The target was UPF0235 protein EOP61_35650 from Sphingomonadales.

Target sequence: MTAWSIVPDGITLAVRASPKAGRDWLTVKLTAAPSDGAANHALVRLLARSLGVAKRDVTLASGATSRLKRLHISGDPATLAAALTRITEGKA

Starting nanobody, numbered sequentially like the target: QVQLQESGGGLVQPGGSLRLSCAASGSLSSFLLVGWYRQAPGKQRELVAAISLFGMTLYADSVKGRFTISRDNAKNTVYLQMNSLKPEDTAVYYCTAILRDDTRQYWGQGTQVTVSS

Co-folded model of the target and the binder:
């Protein structure tokens, strides 16, 4: 339903690799080719940097070959939610 | 420095309601995120609800539909309305905040909520 959810050990994110953004999805523009593991690796690195977490704390939960991907991010949920808010709501 | 003061805890019967308040020493417009954690005896703290500066709300699945977080900028206060309370909601509830300009997380002292017959 929403782009992100609280889970016991972090949050989950729904991400769309697309030129259009939706309220239920975070849209991420990738410089890597969209069709393979390079795009997934680039996404993981981008999110880890943006959220200030280690790459190992960001894992692809589903959508390895899809534009619609779900990621799990390990960490304190409030800290992660704040970091994500800076990314999404600071892009006015 | 940010100071957070919780109030509104207490003893309530199952099915009852409580409203927790978190009063902040600074303006709520400085707070990127305000949330409520709870900790039951022998358990880790868990985030139950959060509200962003821009009005986005998040809830743990265990409280979705029963708890509502809100903010009142005029009173510089964040509320947690807790309805349909269950014994498993028994915990110390902590207000927490993260500022726009600071990654540091601030905590209140906690308020006890006990749901029991």
């Amino acid at each position: 339903m929403t782009a992100w959810s609280i889970v016991p050990d972090g949050i989950t994110l729904a991400v769309r690799a697309s030129p259009k953004a939706g309220r239920d999805w975070l849209t991420v523009k990738l410089t890597a080719a969209p069709s393979d593991g390079a795009a997934n690796h680039a996404l993981v690195r981008l999110l880890a940097r943006s959220l200030g977490v280690a790459k190992r704390d960001v894992t692809l939960a589903s959508g390895a070959t899809s534009r619609l991907k779900r990621l799990h991010i390990s960490g304190d949920p409030a800290t992660l939610a704040a970091a994500l808010t800076r990314i999404t709501e600071g892009k006015a | 420095q940010v100071q957070l003061q919780e109030s509104g805890g207490g003893l309530v019967q199952p099915g009852g309601s409580l409203r927790l308040s978190c009063a902040a020493s600074g303006s709520l417009s400085s707070f990127l995120l305000v949330g409520w954690y709870r900790q039951a005896p022998g358990k880790q703290r868990e985030l139950v609800a959060a509200i962003s500066l821009f009005g986005m709300t998040l809830y743990a699945d265990s409280v979705k539909g029963r708890f509502t977080i809100s903010r009142d900028n005029a009173k510089n206060t964040v509320y947690l309305q807790m309805n349909s309370l269950k014994p498993e909601d028994t915990a110390v509830y902590y207000c927490t905040a993260i500022l726009r300009d600071d990654t540091r997380q601030y905590w209140g002292q906690g308020t006890q909520v006990t749901v029991s017959s």

All structures and changes in binding described here came from computation, not experiment.

The first variant, Met56Tyr in the nanobody's CDR2, left computed binding about the same. Methionine had rested against the target's Trp4, whereas tyrosine lay against its Glu89, apparently an even trade. The starting design remained the parent sequence.

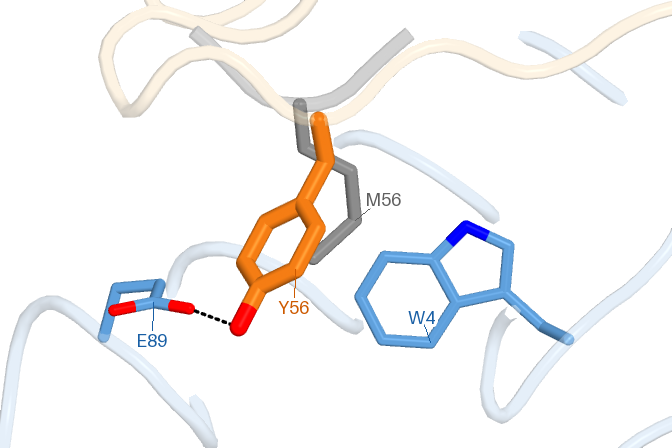
Met56Tyr near the target's Trp4 and Glu89, with the old side chain gray, the new one orange and target residues blue. Here and below, any dashes link polar atoms that lie close in one sampled model; the text goes by what most predictions agree on, which may be fewer bonds.

Arg100Thr/Gln105Phe, both in CDR3, ranked worse and was dropped. Arg100 had only grazed the target's Arg86, while Gln105 had hydrogen-bonded to its Thr79, which a phenylalanine side chain cannot do. The variant could not be placed reliably on the target, so neither mutation could be singled out.

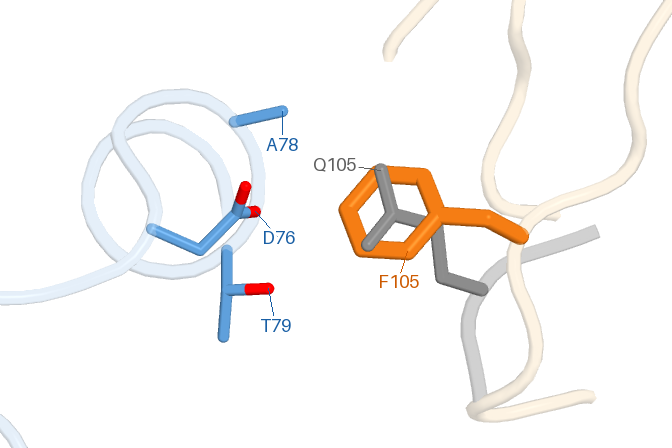
Gln105Phe with the target's Asp76, Ala78 and Thr79.

Computed binding went down with Leu33Thr in CDR1, which was also discarded. Leucine had covered Ala78 and Ala81 on the target's helix. The variant's binding geometry was uncertain, but a shorter, more polar side chain plausibly suited this nonpolar patch less well.

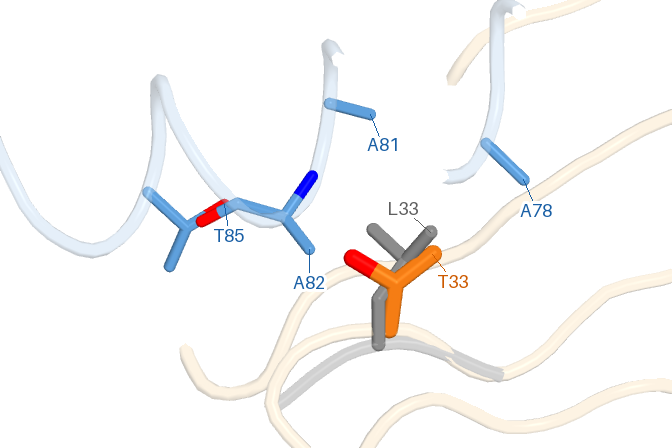
Leu33Thr with the target's Ala78, Ala81, Ala82 and Thr85.

Leu99Lys in CDR3 was computed to be neutral and was not adopted. Both residues hydrogen-bonded to the target's Arg86 through their backbone, which may explain the tolerance. The bond from the binder's Gln105 to the target's Thr79 disappeared without evident cost.

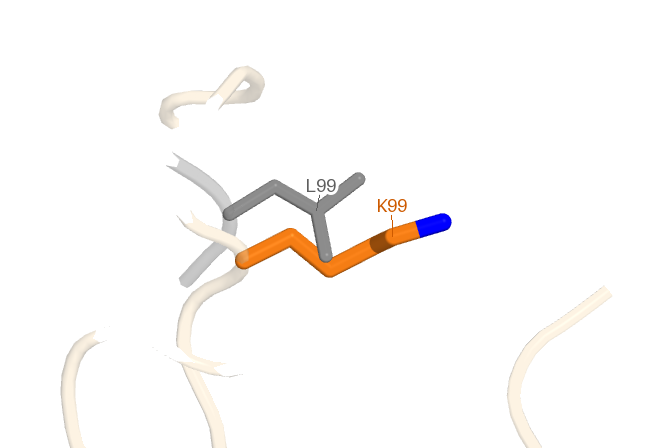
Leu99Lys, with no target residue close enough to be drawn.

Tyr59Arg in CDR2 ranked level with the parent sequence, which stayed in place. Either side chain merely brushed the target's Ile6, so the added charge probably had little to act on.

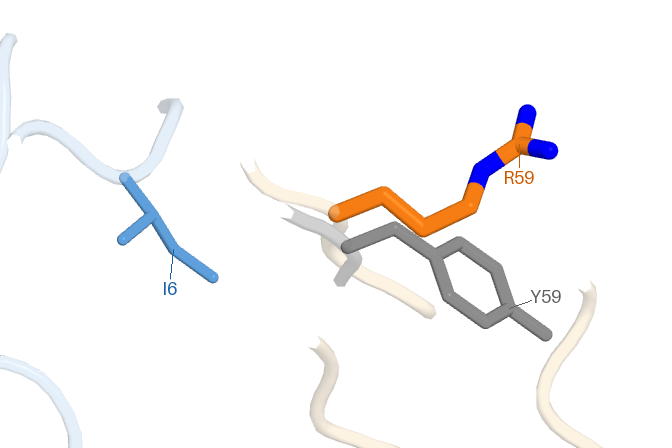
Tyr59Arg beside the target's Ile6.

Ser30Asn/Phe54Tyr made no appreciable predicted difference and was set aside. Position 30 in CDR1 had no lasting contact with the target as either residue. At position 54 in CDR2, both aromatic rings lay against the target's Thr85 and Glu89.

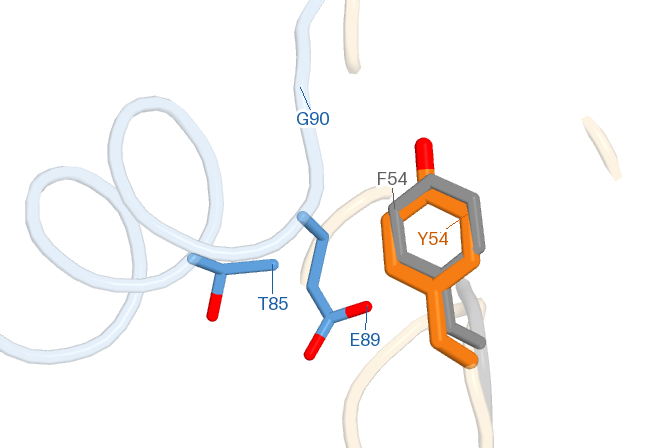
Phe54Tyr with the target's Thr85, Glu89 and Gly90.

Leu58Asn in CDR2 ranked far better and became the parent sequence. Leucine had touched Trp4 and Ile6 on the target's strand. Asparagine kept both contacts and added hydrogen bonds to the target's Thr2 and the backbone of Trp4. An amide can satisfy exposed backbone groups along a strand, which probably explained the gain. Nearby, the binder's Met56 moved from Trp4 to Thr2 and Glu89, and its Phe54 reached the target's Gly90.

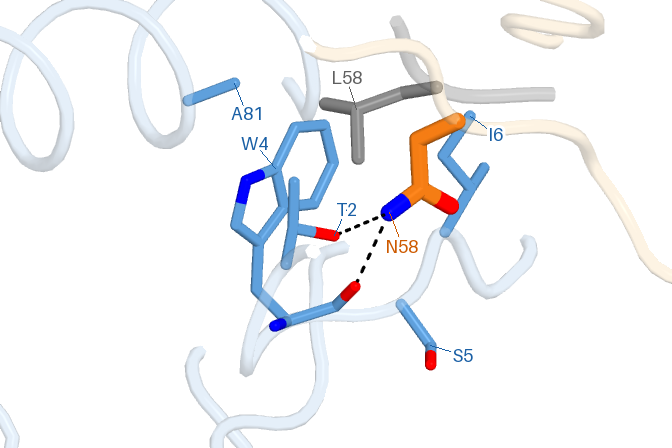
Leu58Asn with the target's Thr2, Trp4, Ser5, Ile6 and Ala81.

The predicted effect of Leu32Ile/Ser52Thr was positive, and both mutations were carried forward. In CDR1, Ile32 retained leucine's contacts with the target's Ala82, Thr85 and Arg86. In CDR2, Thr52 sat against Thr85, which serine had scarcely reached. The binder's Leu33 also gained the target's Ala82, and framework Arg45 formed a salt bridge with the target's Asp76, although Phe54 lost Gly90. A closer fit along the helix seemed likely, but the two contributions were not separated.

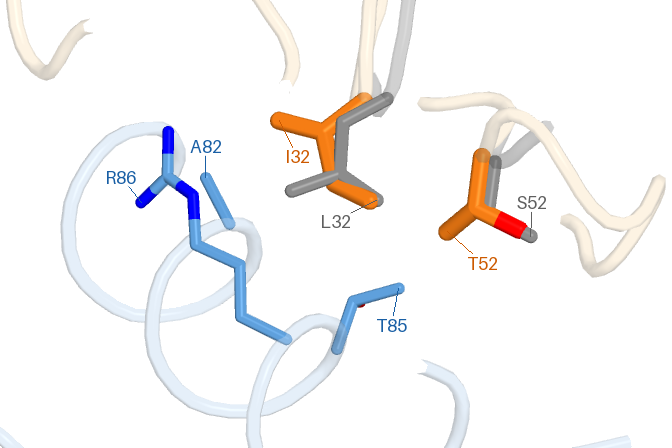
Leu32Ile/Ser52Thr with the target's Ala82, Thr85 and Arg86.

Phe54Asn/Ile98Asp was expected to be a much weaker binder and was rejected. Asn54 replaced the ring's packing against the target's Thr85 and Glu89 with a hydrogen bond to Glu89. In CDR3, Ile98 had covered the target's Ala78 and Ala82, while aspartate touched only Ala82. Losing the ring and placing a charge against nonpolar surface could each have been costly.

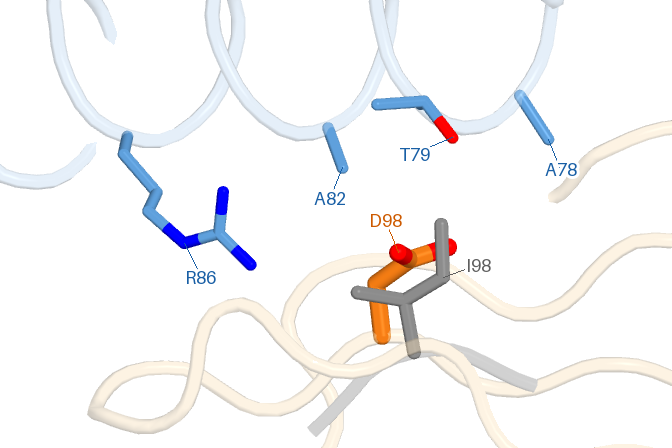
Ile98Asp with the target's Ala78, Thr79, Ala82 and Arg86.

Computed binding went down with the reversion Asn58Leu, so asparagine stayed. Leucine still touched the target's Trp4 and Ile6 but made neither hydrogen bond, supporting the inference that those bonds mattered. The binder's Met56 returned from Thr2 to Trp4, and its Arg45 lost the salt bridge.

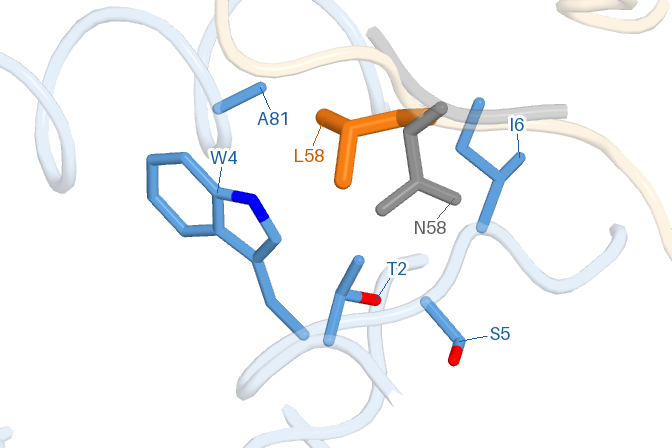
Asn58Leu with the target's Thr2, Trp4, Ser5, Ile6 and Ala81.

Met56Arg ranked about the same as the parent sequence and was not retained. Arginine kept methionine's contact with the target's Thr2 and formed a salt bridge with Glu89, but also approached the target's positively charged Arg23. Elsewhere, the binder's Phe54 regained Gly90 and its Arg45 lost Asp76. These gains and losses may have cancelled.

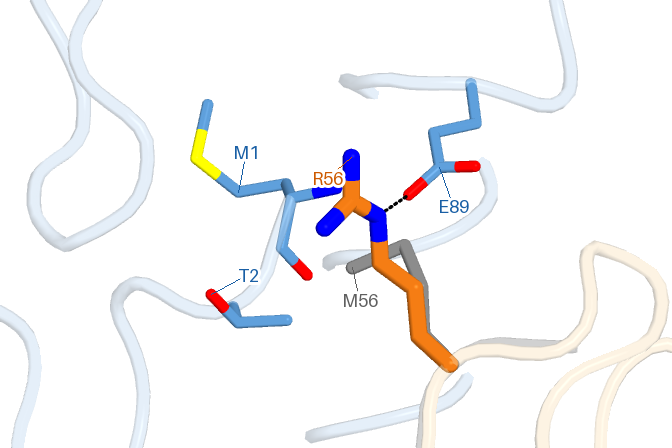
Met56Arg with the target's Met1, Thr2 and Glu89.

Phe54Tyr on its own had essentially no predicted effect, leaving the parent sequence unchanged. The ring met the target's Thr85 and Glu89 as before, and the hydroxyl found no new partner.

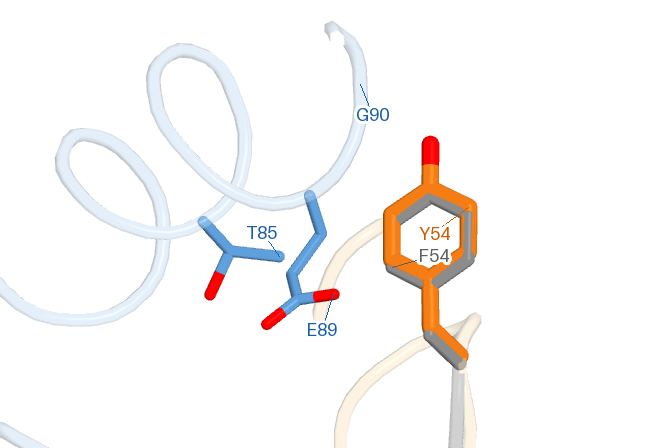
Phe54Tyr beside the target's Thr85, Glu89 and Gly90.

Leu33Lys/Arg100Tyr was computed to be strongly unfavorable and went no further. Leu33 had covered the target's Ala78, Ala81 and Ala82, and Arg100 had made a backbone hydrogen bond to its Arg86. No dependable arrangement emerged for the variant. A charge on the alanine patch was a plausible cause, consistent with Leu33Thr, though Tyr100 may have contributed.

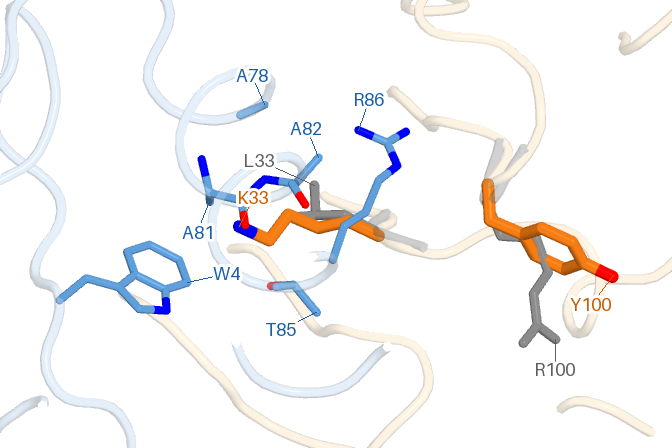
Leu33Lys/Arg100Tyr laid onto the earlier design's pose, with the target's Trp4, Ala78, Ala81, Ala82, Thr85 and Arg86.

With Ala50Pro/Thr103His, computed binding held steady, and neither mutation was kept. Pro50 in CDR2 pressed against the target's Trp4, which alanine had only skimmed. His103 in CDR3 just reached the target's Arg86, where threonine had made no persistent contact. Possibly offsetting this, the binder's Leu33 lost Ala78 and its Met56 lost Thr2.

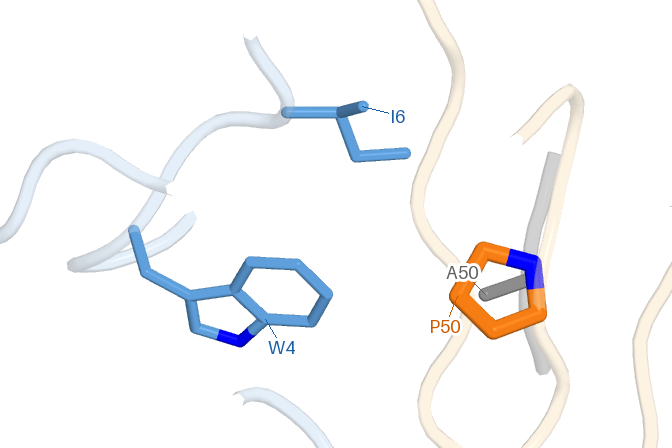
Ala50Pro with the target's Trp4 and Ile6.

The predicted effect of Asn58Met/Asp102Gln was negative, and the pair was dropped. Met58 touched the target's Trp4, Ile6 and Ala81 but gave up both of asparagine's hydrogen bonds. Gln102 in CDR3 preserved aspartate's backbone bond to the target's Arg86. Position 58 was therefore the likelier cause, echoing Asn58Leu.

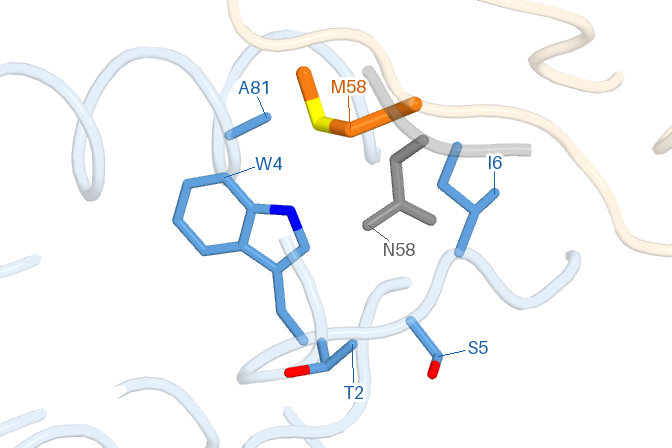
Asn58Met with the target's Thr2, Trp4, Ser5, Ile6 and Ala81.

Phe54Tyr/Thr103Met ranked better and became the parent sequence. Tyr54 added the target's Gly90 to the ring's existing contacts. Unlike threonine, the long, flexible Met103 lay across Ala82, Ala83 and Arg86 on the target's helix, while binder residues 99, 100 and 102 lost their backbone bonds to Arg86. Because Phe54Tyr alone had been neutral on the same parent, the gain probably came from methionine's nonpolar coverage, alone or together with tyrosine.

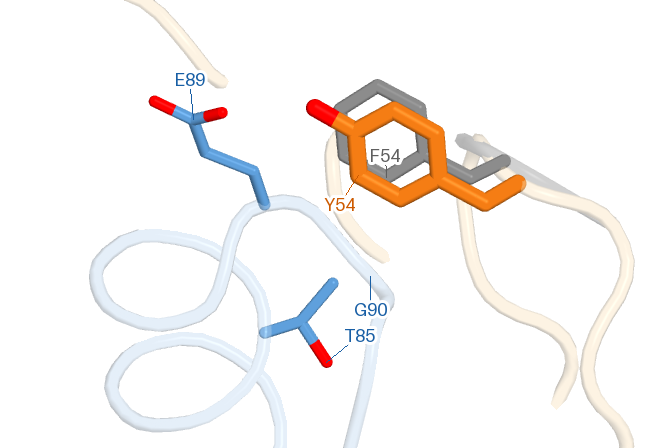
Phe54Tyr with the target's Thr85, Glu89 and Gly90.

Thr52Leu/Tyr54Phe was expected to be a weaker binder and was rejected. Leu52 contacted the target's Trp4 instead of Thr85, Phe54 kept only Glu89, and the binder's Leu33 lost Ala82. Since the two rings had been interchangeable earlier, the bulkier leucine was the likelier source of the disruption, although it was not tested alone.

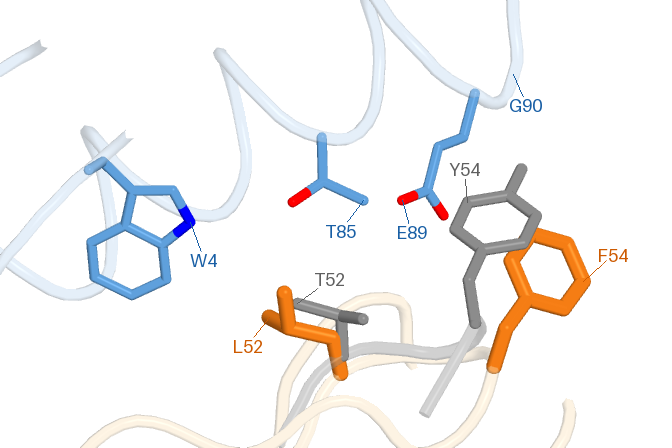
Thr52Leu/Tyr54Phe with the target's Trp4, Thr85, Glu89 and Gly90.

Ile32Thr was computed to be unfavorable, so isoleucine stayed. Threonine still met the target's Ala82 and Thr85 but no longer reached Arg86. As leucine and isoleucine had both spanned all three, the position appeared to need a larger nonpolar side chain.

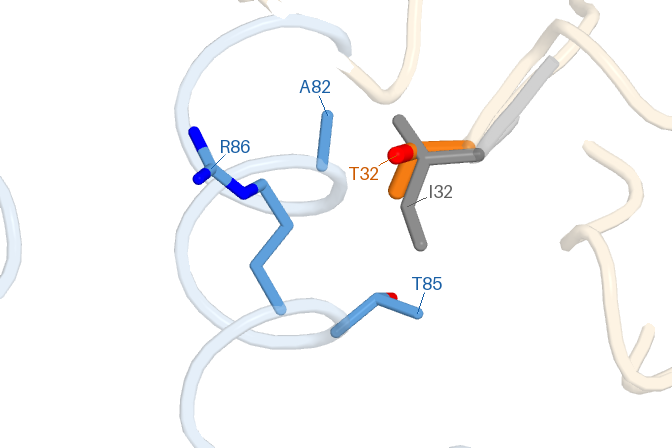
Ile32Thr with the target's Ala82, Thr85 and Arg86.

The best design overall carried Leu32Ile/Ser52Thr/Phe54Tyr/Leu58Asn/Thr103Met. It ranked far better than the starting nanobody, and its interface was predicted with confidence.

Final sequence: QVQLQESGGGLVQPGGSLRLSCAASGSLSSFILVGWYRQAPGKQRELVAAITLYGMTNYADSVKGRFTISRDNAKNTVYLQMNSLKPEDTAVYYCTAILRDDMRQYWGQGTQVTVSS

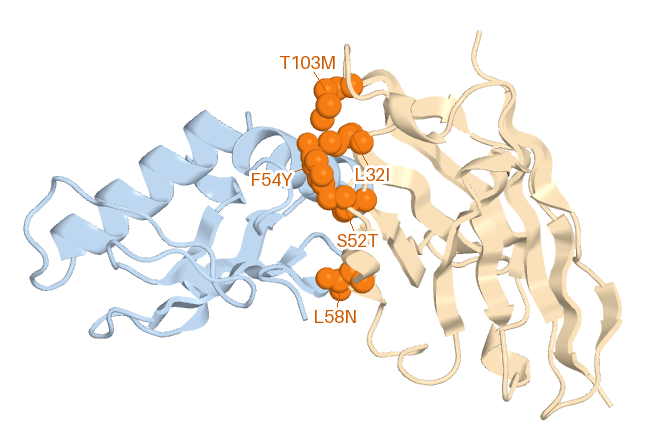
The whole final complex, with the target pale blue, the binder pale orange and side chains that differ from the start as orange spheres.

The predictions favored nonpolar coverage of the target's helix from Ala78 to Arg86, supplied by the binder's Ile32, Leu33, Ile98 and Met103. Beside these, they favored a compact Thr52 against the target's Thr85 and an aromatic ring at binder position 54 over Thr85 and Glu89. On the target's strand, the clearest preference was for the binder's Asn58, hydrogen-bonding to Thr2 and the Trp4 backbone. The framework contributed through residues that were never varied: Tyr37 bonded to the target's Asp76 and Ala78 backbone, Arg45 paired with Asp76, and Leu47 covered Ile6, Pro77 and Ala78.

Binder positions 30, 56, 59 and 99 tolerated the substitutions tried. The predictions argued against threonine at 32 or 33 and against hydrophobic replacements for Asn58. Less certainly, because the evidence came from paired mutations, they also disfavored charge at 33 or 98, leucine at 52 and loss of the ring at 54.